The binder covers a mostly helical face of a DUF1320 domain-containing protein from Desulfurobacteriaceae, where hydrophobic and aromatic side chains lie among charged ones, with loops at the edge. All structures and binding effects described here come from computation rather than measurement.

Target sequence: MTEFISIEDFEDSPVSVDEKAIERGNLYAERVLSKLGIPSSQFSQLKDNPHLKELARTYALYVTVIDYYTGDGNESEYNEKVKAYKELLKNIESSITLESLGITTGGTSVGFASFPIRRG

Starting design, a two-helix minibinder of 66 residues: QHSSSNLSPAAARRLRRFIRGLELLIRLFRYLARKFRRQGNPQLEREARRELRLTRRDVRRRRAQQ

The binder's first helix lies across target P14, V15, L61, V65, Y68 and Y85, and its second runs past target E77, K81, A84, L88 and N91. Each round makes substitutions in the template, the best design so far, and is judged against it.

With Y31->K/K35->H/L44->V/T55->E in place, the binder is predicted to fall far below the template. No reliable pose emerges, so only the old contacts offer clues. In the first helix, Y31 packs on target P14 and L61, and K35 forms a salt bridge with target E54. In the second, L44 meets target L88 and N91, and T55 meets target K81. Losing the ring and the full positive charge may both be costly.

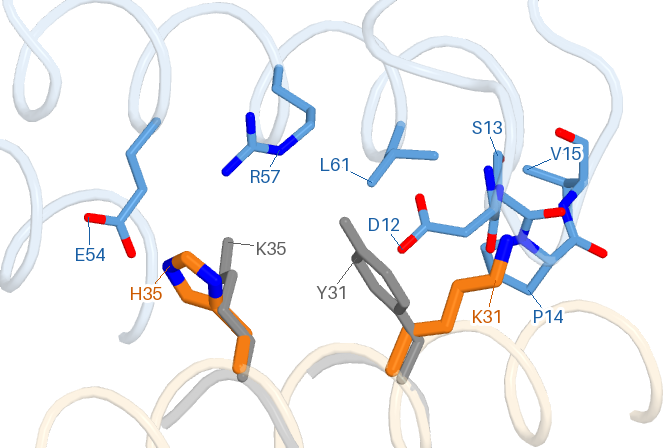
K35->H and Y31->K on the earlier pose near target P14, E54, R57 and L61, with old side chains gray, new ones orange and target residues blue. Here and below, any dashes link polar atoms that lie close in one sampled model; the description keeps to bonds found in a majority of the models.

Once G21->D/F36->R is considered, binding is expected to drop sharply, and the variant cannot be placed with confidence. Both sites are in the first helix, where G21 grazes target Y68 and F36 rests on target I92. Charges beside these largely nonpolar groups may be hard to accommodate.

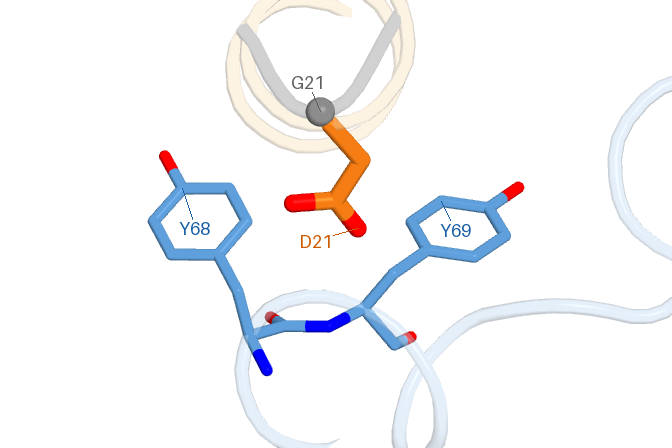
G21->D on the earlier pose, beside target Y68 and Y69.

Within the binder, R27->G/L32->R/L44->F/E47->R greatly decreases predicted affinity, again leaving no dependable pose. Binder R27 and E47 only brush the target, while L32 packs on target Y85 and L44 on target L88 and N91. A charge or extra bulk may disturb this packing, and glycine may weaken the first helix.

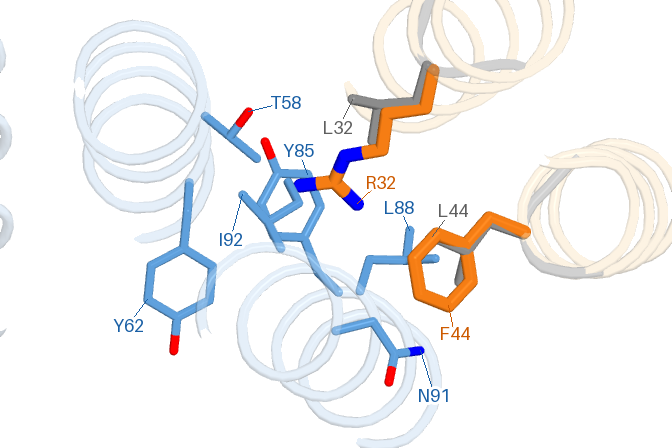
L32->R and L44->F on the earlier pose, near target Y85, L88, N91 and I92.

With L24->R/E51->L in place, the binder outperforms the template in the prediction and replaces it. In the second helix, E51 gives up a salt bridge with target K81, and leucine packs on target Y85 as well as A84. A nonpolar side chain plausibly suits that methyl group and ring better. The first helix shifts its contacts too: R24 only skims target V15 and Y68, where L24 packed, binder R17 and R20 lose their hold on Y68, and binder Y31 gains a hydrogen bond to target D12. Neither substitution can be credited alone.

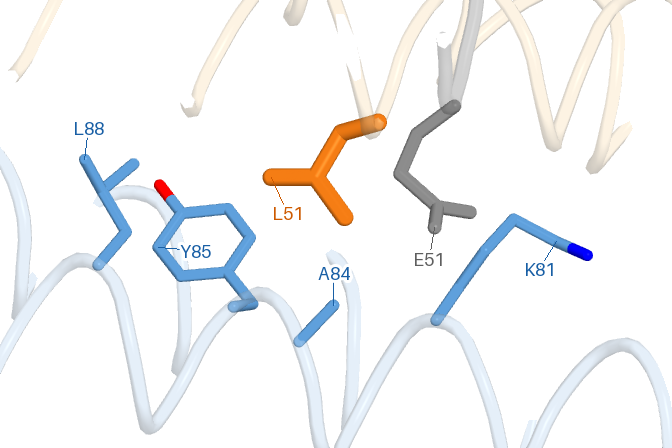
E51->L among target K81, A84, Y85 and L88.

For L28->Y/D58->Q, binding is expected to be much weaker, with no trustworthy pose. In the template, L28 of the first helix packs on target L61 and V65. D58 of the second pairs with target K81 but lies near the like charges of target E77 and E80. These contacts do not establish what causes the loss.

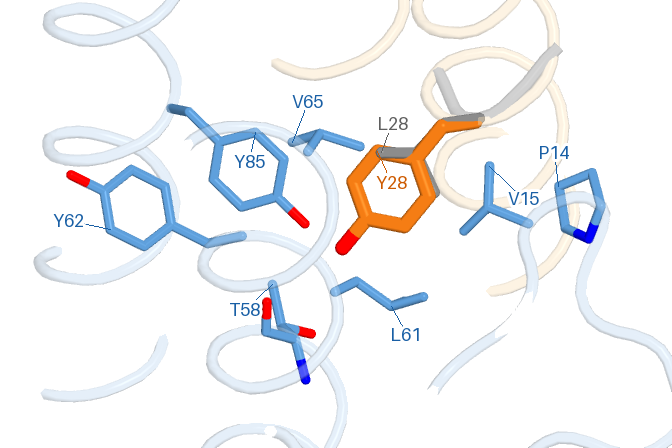
L28->Y on the earlier pose, near target P14, V15, L61 and V65.

The R17->Q/F29->Y/L32->F/R62->P change lowers predicted affinity steeply and leaves the pose uncertain. Binder R17 and L32 have little contact to lose by now, but F29 packs on target Y85 and R62 forms a salt bridge with target E77. Proline removes that charge and may also distort the end of the second helix.

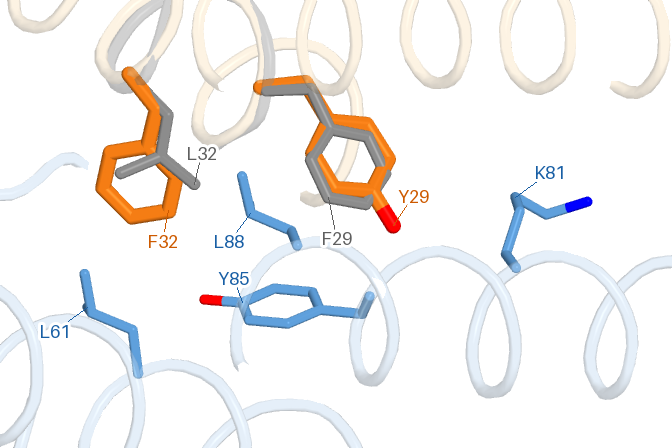
L32->F and F29->Y on the earlier pose, near target L61, K81, Y85 and L88.

With R27->K/Q43->K/E47->N/D58->Q in place, the binder is predicted to surpass the template, and all four substitutions carry forward. Q58 hydrogen-bonds to both target E77 and K81. A neutral amide can donate to one and accept from the other, which probably relieves the repulsion felt by aspartate. At the other end of the second helix, K43 gains a hydrogen bond to target N91, while N47 keeps its predecessor's bond to N91 and packs on target L88. Binder K27 settles against target P14.

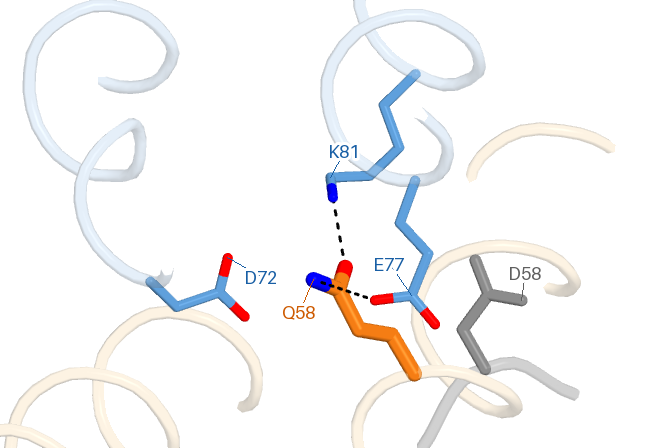
D58->Q beside target D72, E77 and K81.

Once F18->H/G21->W/L44->I/Q58->K is considered, binding is expected to decrease greatly, despite new contacts. H18 trades packing on target Y69 and D72 for contacts with target Y68 and T70. W21 spreads over target V15, T64, V65 and Y68, and I44 keeps leucine's partners. K58 forms salt bridges with target D72 and E77 but loses the bond to K81. Binder L25 and Y31 lose target Y69 and P14, respectively, so the tryptophan may be wedging the first helix out of place.

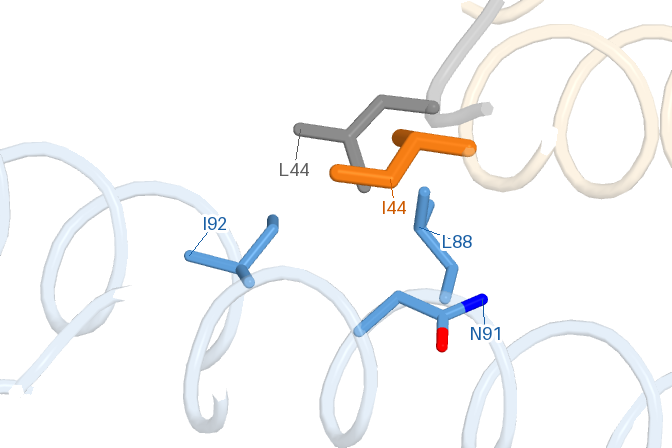
L44->I against target L88, N91 and I92.

Within the binder, K27->R/L28->Y/T55->D greatly increases predicted affinity, making this the template. D55 turns a glancing contact with target K81 into a salt bridge. Y28 packs on target P14 and L61, giving up leucine's contacts with V15 and V65, while the restored R27 has no steady partner. Binder R24 and L25 also close on target P14, and F18 reaches target Y68, although binder Y31 leaves target D12.

Y28 and Q58 are the same pair that fares poorly in the fifth round, so their value evidently depends on the surrounding sequence. One possibility is that D55 restores the pairing with target K81 that is surrendered at binder positions 51 and 58.

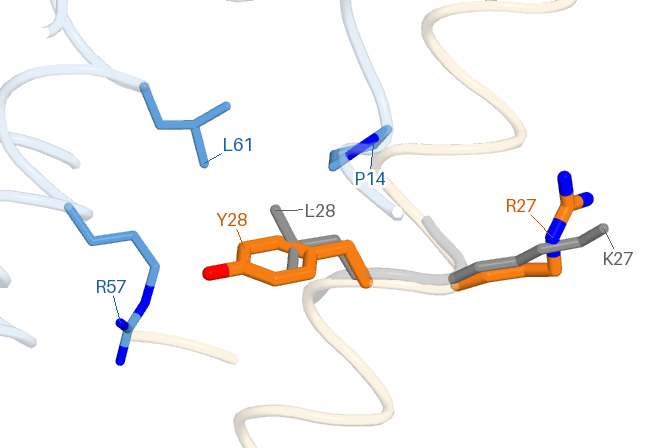
L28->Y and K27->R near target P14, R57 and L61, with the old binder laid onto the new pose.

With R24->E/F29->W/L54->M/R57->T in place, the binder is predicted to trail the template badly and has no credible pose. Binder R24 donates a hydrogen bond to the backbone of target P14, which glutamate cannot do, and threonine cannot keep binder R57's salt bridge with target E80. The other substitutions alter the packing of binder F29 on target Y85 and binder L54 on target E80. Any of these could contribute.

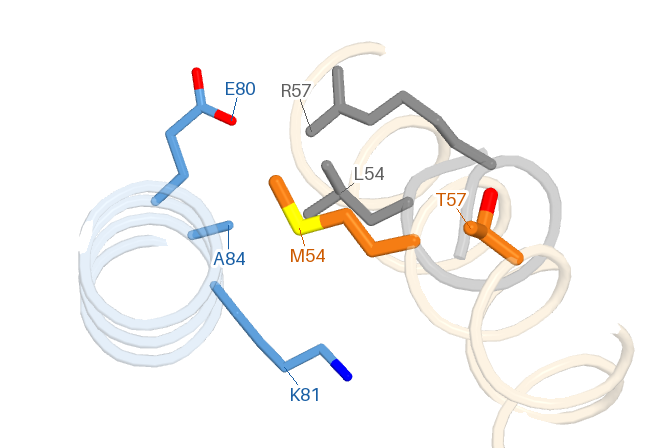
L54->M and R57->T near target E80, K81 and A84.

For L32->Q/L51->V, binding is expected to stay about level, and the template is kept. V51 packs on target A84 and Y85 as leucine does, suggesting that a smaller aliphatic group suffices. Q32 turns a faint contact with target E54 into a hydrogen bond, while binder R50 comes near the like charge of target K83. Small gains and losses may cancel.

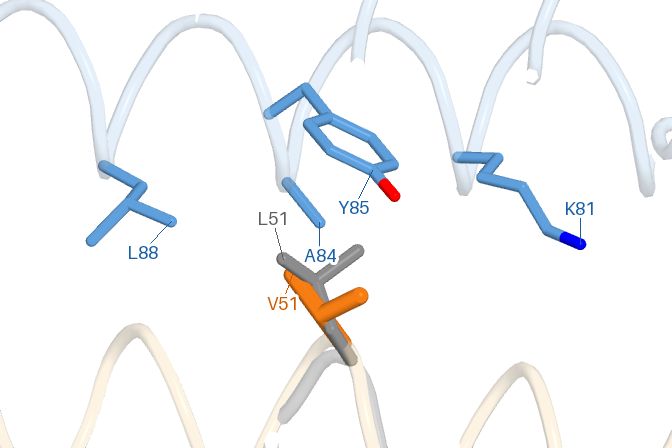
L51->V among target K81, A84, Y85 and L88.

The L25->I/Y28->F change strongly reduces predicted affinity, conservative though it looks. I25 keeps target V15 and V65, and F28 keeps target L61 and picks up target R57, but both lose target P14. This suggests that leucine's shape, tyrosine's hydroxyl or both help seat the first helix against that loop.

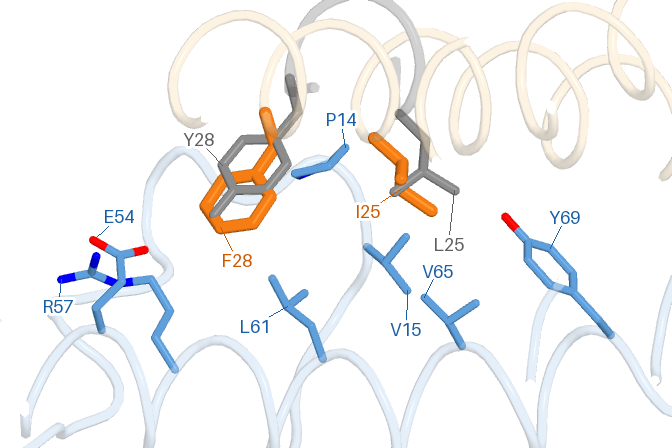
L25->I and Y28->F near target P14, V15, R57, L61 and V65.

With Y28->I/N47->D/R50->E in place, the binder is predicted to underperform by a wide margin, and no convincing pose is found. Isoleucine removes the ring lying on target P14 and L61. Aspartate replaces the amide that meets target L88 and N91, and binder R50, which just reaches target A84, reverses charge. The added acids may be unwelcome on a target helix already carrying E80 and E87.

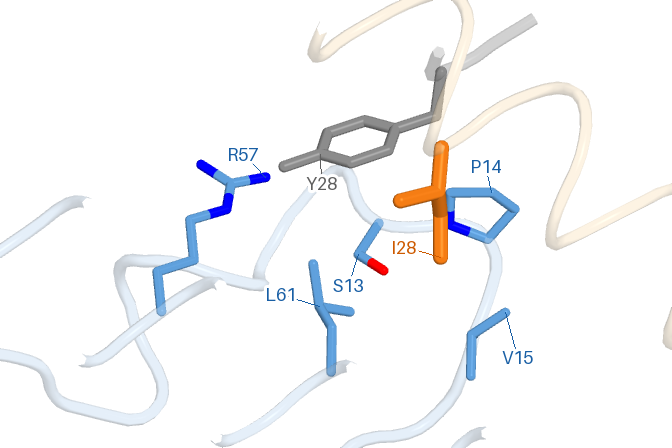
Y28->I on the earlier pose, near target P14, V15 and L61.

Once L25->F/K35->F/N47->E/Q58->E is considered, binding is expected to weaken greatly. F25 exchanges target P14 for L61, and F35 packs on target P50 and E54 in place of a salt bridge. E47 loses the hydrogen bond to target N91. E58 loses its bond to target K81 and sets a negative charge beside target E77, whose salt bridge with binder R62 also disappears. The added packing apparently cannot repay these losses.

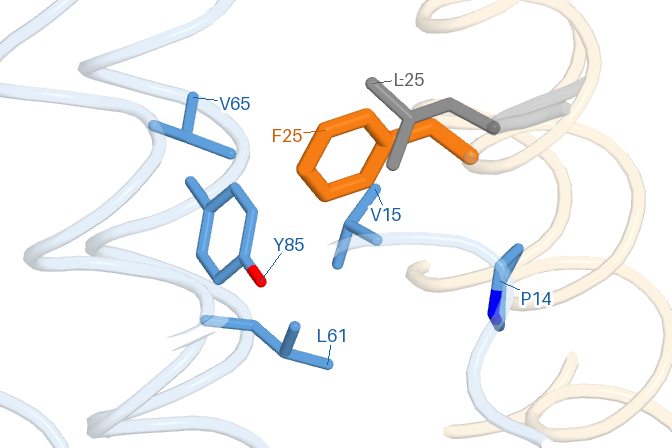
L25->F near target P14, V15, L61 and V65.

Within the binder, L22->N/L25->A/F36->Y/L54->Y causes a large fall in predicted affinity, with the pose unresolved. In the first helix, L22 packs on target Y69 and L25 on target P14, V15 and V65, so a polar amide and a small methyl group probably leave this patch poorly covered. The tyrosines replace a light contact with target E54 and L88 and packing on target E80, with unclear effect.

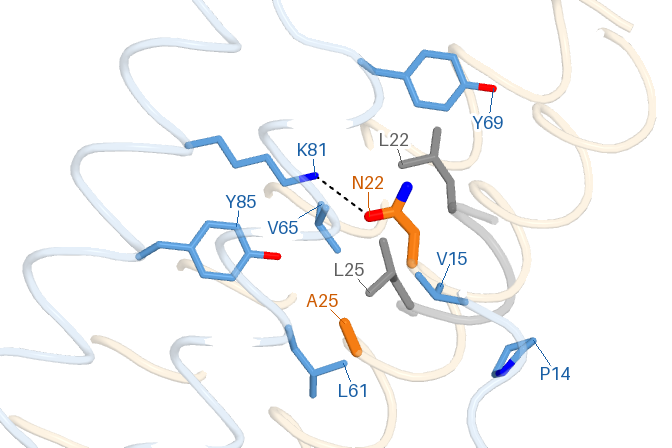
L25->A and L22->N on the earlier pose, near target P14, V15, V65 and Y69.

With R17->V/F18->M/L25->Y in place, the binder is predicted to do far worse than the template. Binder R17 only grazes target Y68, but F18 packs on both Y68 and Y69, and neither replacement makes steady contact. Y25 retains target V15 and V65, yet it and binder Y28 both lose target P14. The first helix seems to slip from its seat, even though binder R27 now reaches that proline.

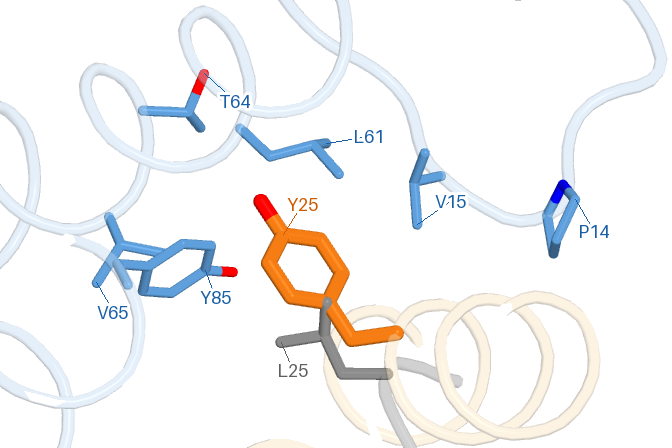
L25->Y near target P14, V15, L61 and V65.

The best design is the ninth round's, with a confidently modelled interface and far stronger predicted binding than the start. It carries L24->R/L28->Y/Q43->K/E47->N/E51->L/T55->D/D58->Q.

Final sequence: QHSSSNLSPAAARRLRRFIRGLERLIRYFRYLARKFRRQGNPKLERNARRLLRLDRRQVRRRRAQQ

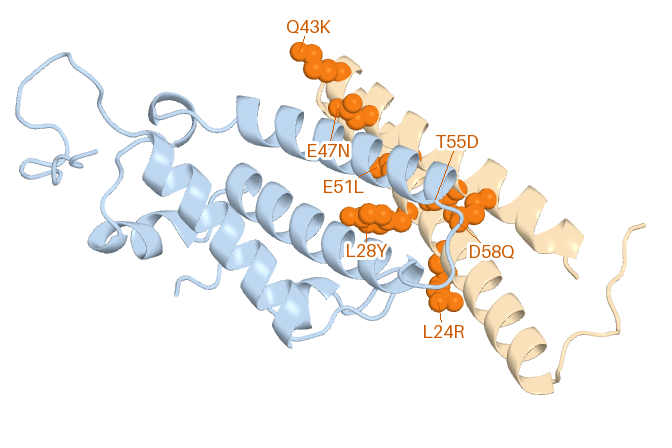
The final complex, with the target pale blue, the binder pale orange and side chains that differ from the start as orange spheres.

The predictions favor a first helix fitted closely to target P14, V15, L61 and V65, with leucine at binder position 25, tyrosine at 28 and arginine at 24 bonding to the loop backbone. Binder F18 and L22 cover the target's Y68 and Y69 patch, F29 meets target Y85, and K35 pairs with target E54. On the second helix, they favor leucine or valine at 51 over target A84 and Y85, with K43, L44 and N47 around target N91. The charged end is best matched piece by piece: binder D55 for target K81, neutral Q58 between target K81 and E77, and arginines at 57, 61 and 62 for target E80 and E77.

The predictions disfavor replacing binder L25 or F18, losing its packing on target P14, putting bulk or charge at binder position 21, and placing a charge at 47 or 58. Every substitution is made alongside others, so these preferences are inferences that may change with the surrounding sequence.